Student: What is the target?

Tutor: A YegP family protein from Ruminococcus flavefaciens, possibly just one domain of it.

Student: Here is its sequence: MPLYYFTINNTNGTFNIVLKKNNCEVIARSEDKIRGDINTVKEDINEVASSKSKERFEIYTDKSGNYRFRLKRGNGEVLLVSEPFANRGVLEEVIDEIVSTVPDVYVIRRKEDGSVFTEEYQRFFPV

Our starting binder is this nanobody, numbered sequentially along the chain: EVQLVESGGGLVQAGGSLRLSCVASGITSSNGLMAWYRQPPGNERDWVATIIVEYTGYADSVKGRFTVSRDNAKNTLYLQMNSLEPEDTATYYCWDELNDIWGQGTLVTVSS

Computed backbone of the complex, before any changes:
Amino acid sequence: MPLYYFTINNTNGTFNIVLKKNNCEVIARSEDKIRGDINTVKEDINEVASSKSKERFEIYTDKSGNYRFRLKRGNGEVLLVSEPFANRGVLEEVIDEIVSTVPDVYVIRRKEDGSVFTEEYQRFFPV
Amino acid sequence: EVQLVESGGGLVQAGGSLRLSCVASGITSSNGLMAWYRQPPGNERDWVATIIVEYTGYADSVKGRFTVSRDNAKNTLYLQMNSLEPEDTATYYCWDELNDIWGQGTLVTVSS
């Protein structure tokens, strides 16, 4: 299991995306529910996770003075926003780890009755 | 409502083994993310191991000594702990991501 992983949580075509460390610590999440085509969302996440590139990570300072990153889609839309970091260097190390370790991606379907199952588990980047 | 109950803790000598169990009651998620954490006396809760589907991950301090597994038919998560050291002394908790719930914990004491 890699050091980081994404979950794509699908609830009737509405998606929430979470990036976690393998200790279950949340690193970043989608700010709003995402509607649309699951395959496009999977492709965007796969491209980020496999690229070994920081191109889609944008570091900024929030209103409280903490550091965050935005993870952006290929079209520039913000996909995820990180939790706050008091230290920029720590945030930069996390980004380095994410791109160097190549996260796994899991698709989890959640039904309206509260039952859930992993709809799809794939390492989109088998090598 | 989903509840998690850990068991299998106790007193063991260094070098020994224990198997912890976490039984879930209520609606459970097959192949969902579950994890073990531990809280050493006077310290913060630390991550130990995670399982999602068939994939597992471990803290560096327990790699090669601990094994997480599950039996979906029994709604039970396991932690096999081998080659125990005094530093493994802690209250061990299971966590279910789907419901964001914790068990009550089971105490493991490793004596030298």

Where does it sit?

Tutor: Across strand residues Y5, K20 and Y106 of the target, and loop residues M1, N22 to C24 and Y121. All structures and binding outcomes here are predictions, with no measured affinities behind them. Each mutant is compared with the template, the best design so far.

Student: In the binder's CDR1, L33 rests on target Y5, while N31 and G32 have no steady contact. Will N31R/G32L/L33F let it engage the target more strongly?

Tutor: Yes, more strongly, by prediction, so this becomes the template. F33 reaches Y106 as well as Y5, R31 grazes E119, and L32 has no steady partner. The binder shifts, gaining a salt bridge from its E54 to target R123 while trading some packing contacts. An aromatic ring plausibly suits the tyrosines, but the mutations share the credit.

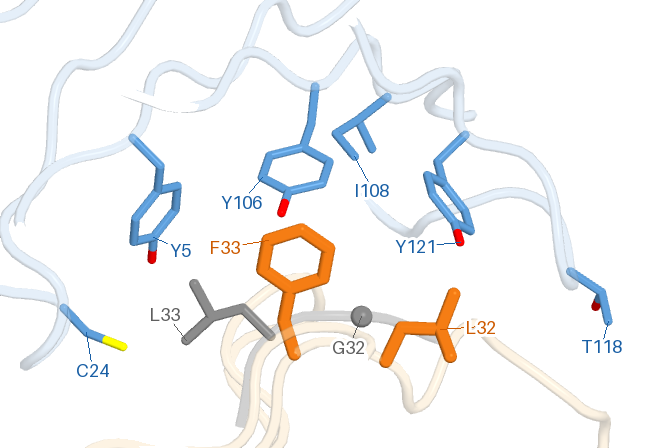
L33F and G32L near target Y5, Y106 and Y121, with old side chains gray, new ones orange and target residues blue. In every panel, a dashed line is a polar contact in that particular model; the text counts only contacts that most of the models share.

Student: In CDR2, Y55 lies against target M1, P2 and R123, hydrogen-bonding to the last, and G57 only brushes M1. Is Y55H/G57H expected to increase affinity?

Tutor: Yes, an increase is expected, and both are carried forward. H55 keeps only P2, but H57 packs against M1 and N22 and hydrogen-bonds to N22. A polar ring where glycine had no side chain may outweigh the lost tyrosine contacts.

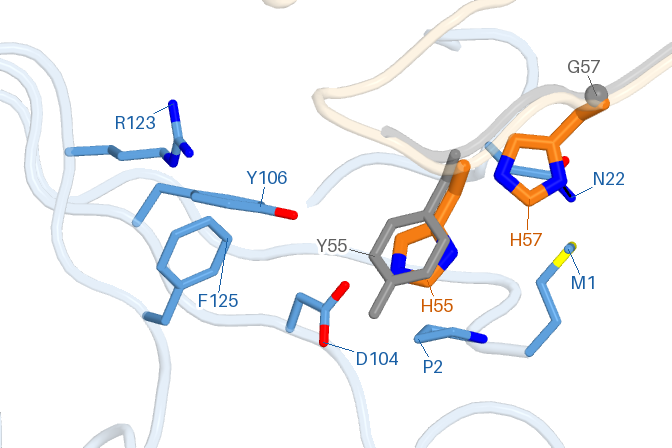
Y55H and G57H near target M1, P2, N22 and R123.

Student: In CDR3, L98 nestles against target I108 and V116, its backbone bonded to R110. N99 touches V116 and hydrogen-bonds to its backbone. Does L98Y/N99D hold on as well?

Tutor: No, it is predicted to hold on far less well. Y98 still packs there, but the binder moves and those hydrogen bonds disappear. Tyrosine may be too bulky, and aspartate cannot donate a hydrogen bond as asparagine can.

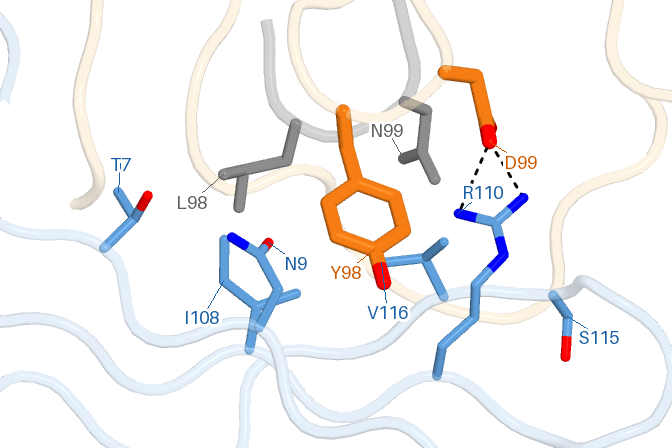
L98Y and N99D near target I108, R110 and V116.

Student: Will L98S alone, replacing that leucine against I108 and V116, strengthen engagement?

Tutor: No, the prediction is weaker. S98 keeps the backbone bond to R110 and adds a hydrogen bond to target E119, but loses the packing. The new polar contact apparently cannot repay the hydrophobic ones.

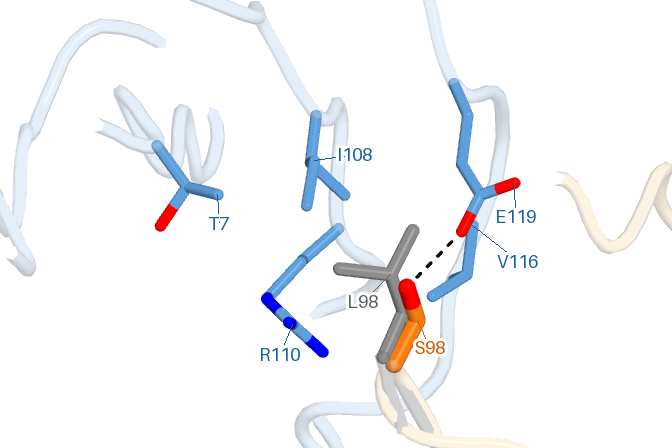
L98S near target I108, R110, V116 and E119.

Student: Binder S29 touches target T118, and F33 spans Y5 and Y106. Should S29F/F33L increase affinity?

Tutor: No change is expected, so the template stays. F29 finds no steady partner, L33 keeps only Y5, and binder L98 leaves I108. Binder L32 picks up Y106, which may compensate.

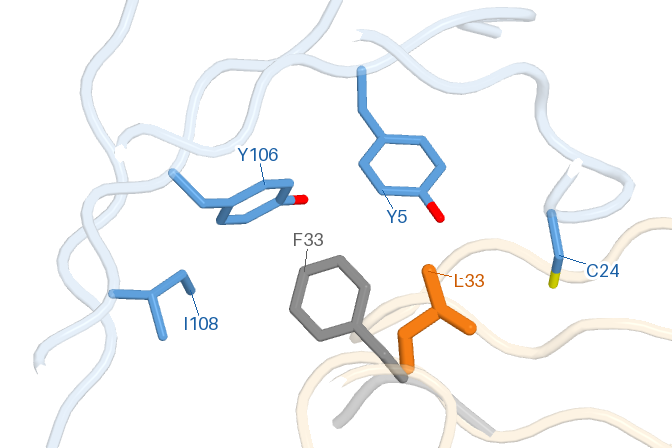
F33L near target Y5, Y106 and I108.

Student: What about H57M/L98I, replacing the binder's contacts with M1 and N22 and with I108 and V116? Does it hold on as well?

Tutor: No, far less well in the model, which cannot place the binder reliably. Methionine lacks histidine's polar ring, and isoleucine branches closer to the backbone than leucine; either could matter.

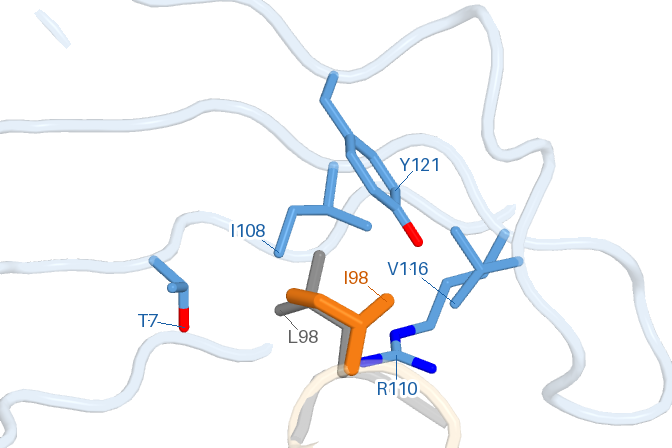
L98I near target I108, R110 and V116.

Student: H57 hydrogen-bonds to target N22, and N99 to the V116 backbone. Will H57K/N99R engage more strongly?

Tutor: No, predicted binding is much weaker, and the binding geometry is uncertain. Long, positively charged side chains may fit poorly where compact ones made those bonds.

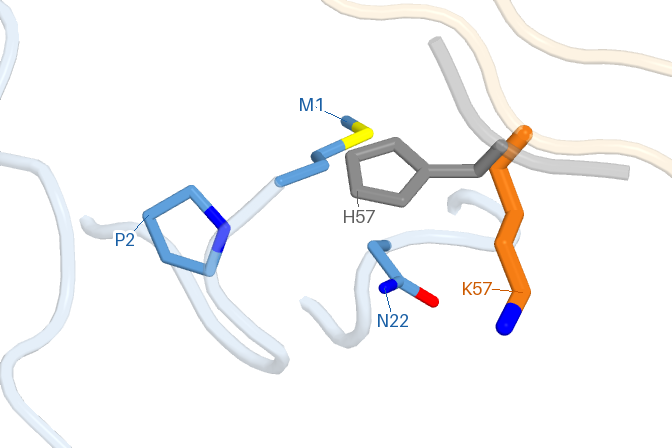
H57K near target M1, P2 and N22.

Student: Binder S30 skims target V116, while F33 and I52 both lean on Y5 and Y106. Is S30Y/F33Y/I52F expected to raise affinity?

Tutor: No, a large decrease is expected. Y30 reaches E119 and binder H57 gains a hydrogen bond to Y5, but Y33 loses Y5, and F52 exchanges Y106 for N22. The extra bulk may spoil the shared packing on the tyrosines.

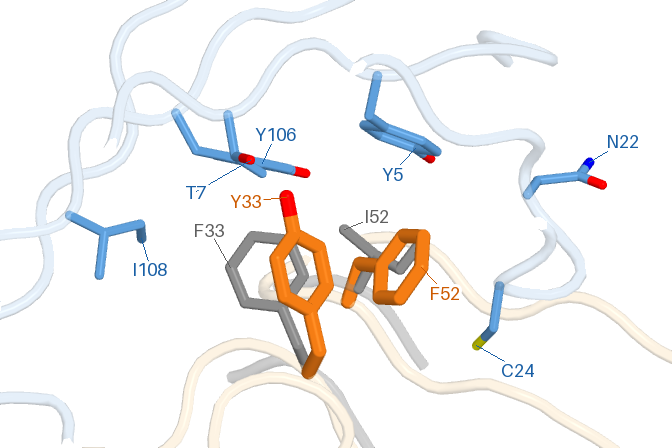
I52F and F33Y near target Y5, N22 and Y106.

Student: Binder L32 has no steady contact, H57 meets M1 and N22, and E97 packs against target K20 and C24, forming a salt bridge with K20. Does L32G/H57Y/E97N keep its hold?

Tutor: No, its predicted hold is far poorer, with no trustworthy placement. Asparagine cannot form the salt bridge and tyrosine may crowd N22, though the causes cannot be separated.

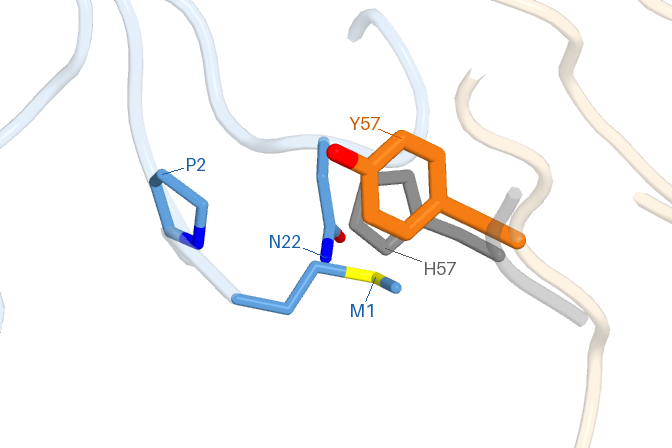
H57Y near target M1, P2 and N22.

Student: Will F33L/H57S/E97F engage more strongly? It replaces the residues facing target Y5 and Y106, M1 and N22, and K20 and C24.

Tutor: No, much less strongly by prediction, and the binder has no clear position. Losing an aromatic ring, the histidine and a charge pair together may leave too little to anchor it.

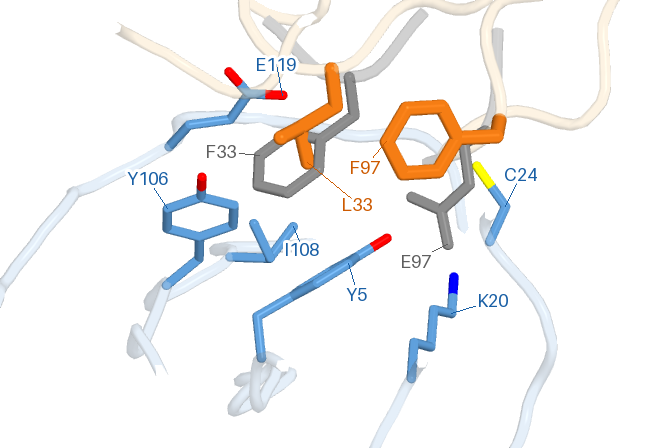
E97F and F33L near target Y5, K20, C24 and Y106.

Student: In this template S29 touches T118, E54 has no steady partner, and E97 pairs with K20. Is S29Q/E54I/E97F expected to increase affinity?

Tutor: No, a decrease is expected. Q29 and I54 make no lasting contact. F97 packs against Y5 and C24, and binder F33 gains I108, but that probably fails to replace the salt bridge.

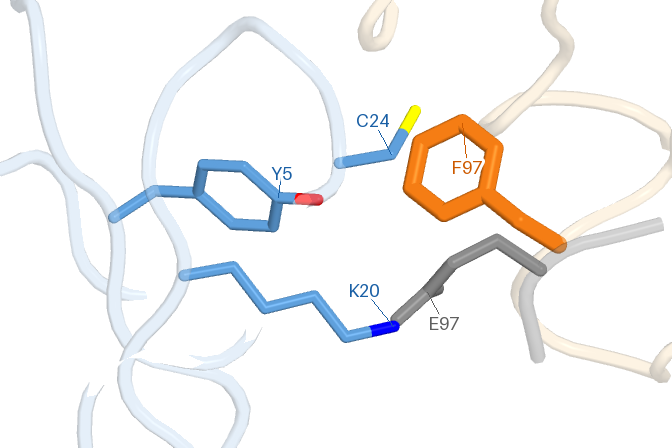
E97F near target Y5, K20 and C24.

Student: Binder I52 sits on Y5 and Y106, T56 grazes M1, and L98 sits on I108 and V116. Does I52S/T56P/L98Y hold on as well?

Tutor: No, far less well in the prediction, which settles on no reliable arrangement. Serine removes hydrophobic surface, proline may distort CDR2, and tyrosine may again be oversized.

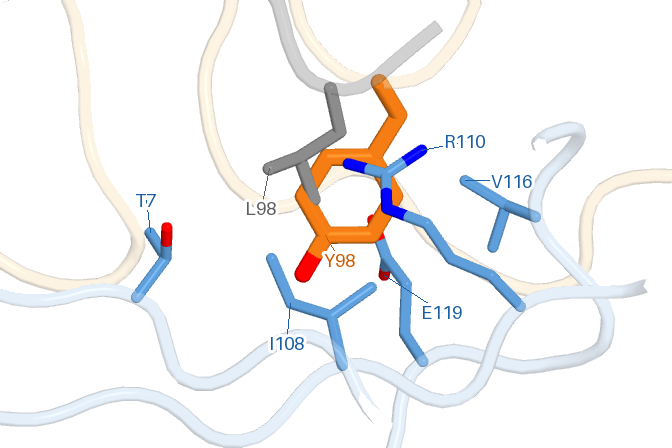
L98Y near target I108, R110 and V116.

Student: D100, in CDR3, has no steady target contact. Will D100E let the binder engage more strongly?

Tutor: Yes, more strongly in the model, making this the new template. E100 has no steady contact either, and binder W95 loses its packing on target C24. The contacts do not explain the gain.

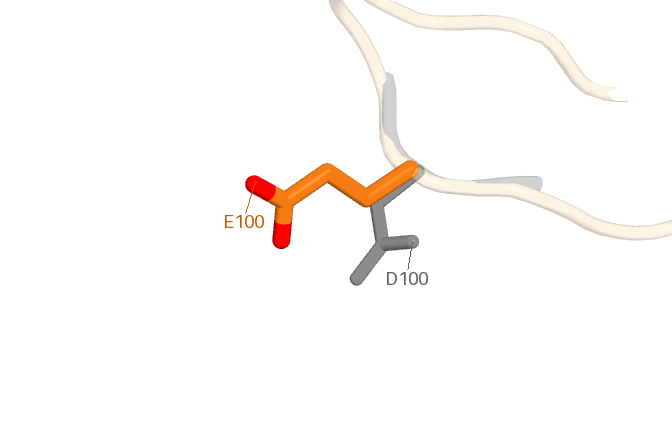
D100E, with no target residue close enough to be drawn.

Student: Is F33L on its own, replacing the ring against Y5 and Y106, expected to increase affinity?

Tutor: No, a decrease is expected. L33 keeps only Y5, suggesting that phenylalanine's reach to Y106 matters. Unlike in S29F/F33L, L32 does not step in to cover it.

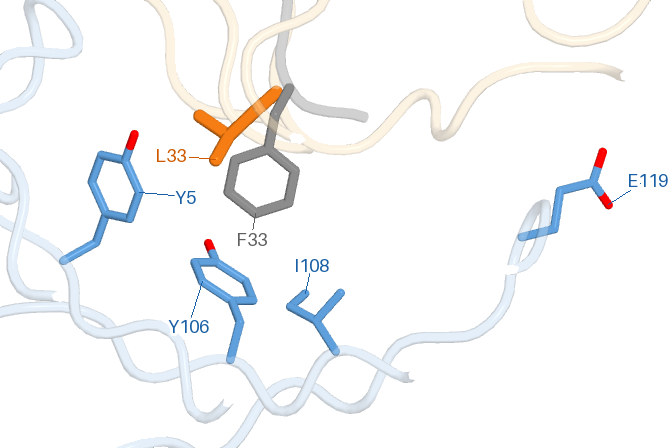
F33L near target Y5 and Y106.

Student: Binder R31 now has no steady partner. Does R31K hold on as well?

Tutor: Yes, just as well, by prediction, and the template is unchanged. K31 has no partner either, so exchanging positive side chains here seems to matter little.

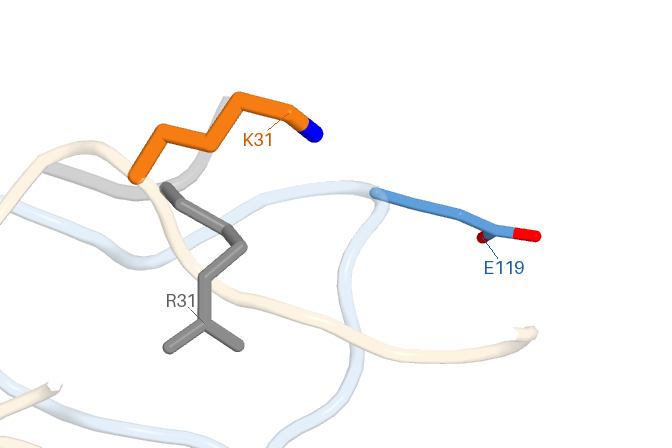
R31K near target E119.

Student: Binder L32 now rests on target Y121, F33 on Y5 and Y106, and H57 on M1 and N22. Will L32Y/F33Y/H57L strengthen engagement?

Tutor: No, it is predicted to be far weaker, with no dependable binding geometry. Leucine cannot make histidine's side-chain hydrogen bond, and the added tyrosines may crowd the interface.

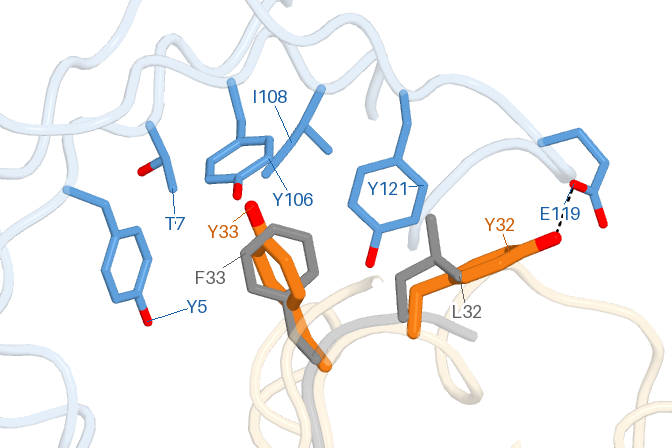
F33Y and L32Y near target Y5, Y106 and Y121.

Student: With L32 on Y121 and L98 on I108 and V116, is L32S/L98F expected to increase affinity?

Tutor: No, a large decrease is expected. S32 hydrogen-bonds to E119 instead. F98 keeps the backbone bond to R110 and touches T7, Y106, I108 and E119, but leaves V116, while binder F33 and V53 lose Y106. The ring may displace better-fitting neighbors.

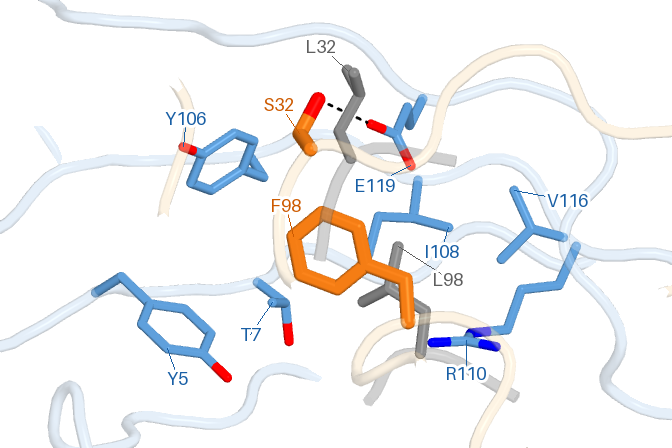
L98F and L32S near target T7, Y106, I108, V116 and E119.

Student: Which design comes out best?

Tutor: N31R/G32L/L33F/Y55H/G57H/D100E, predicted to bind far better than the start, with a confidently modelled interface. Its sequence is: EVQLVESGGGLVQAGGSLRLSCVASGITSSRLFMAWYRQPPGNERDWVATIIVEHTHYADSVKGRFTVSRDNAKNTLYLQMNSLEPEDTATYYCWDELNEIWGQGTLVTVSS

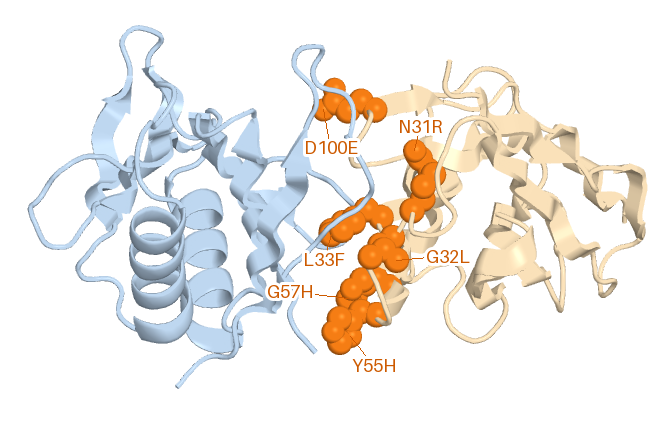
The final complex, with the target pale blue, the binder pale orange and side chains that differ from the start as orange spheres.

Student: So what does this target want from a binder?

Tutor: The predictions favor well-fitted hydrophobic packing flanked by polar anchors. Binder F33 and I52 cover target Y5 and Y106, with V53 and L32 reaching Y121. Position 98 favors leucine against I108 and V116.

Around them, the favored partners are histidine at 57 for M1 and N22, glutamate at 97 for K20, and asparagine at 99 for the V116 backbone, though these were only changed alongside other mutations. Binder Y37 and T50 bond to the backbone of target N23 and N22, and E54 pairs with R123. Glutamate at 100 is favored for unexplained reasons.

The predictions argue against shrinking F33 or L98, and against combinations that replace H57, remove the charge at 97, or put tyrosine at 33 or an aromatic ring at 98. Touching more of the target seems to help little if it disturbs contacts that already fit.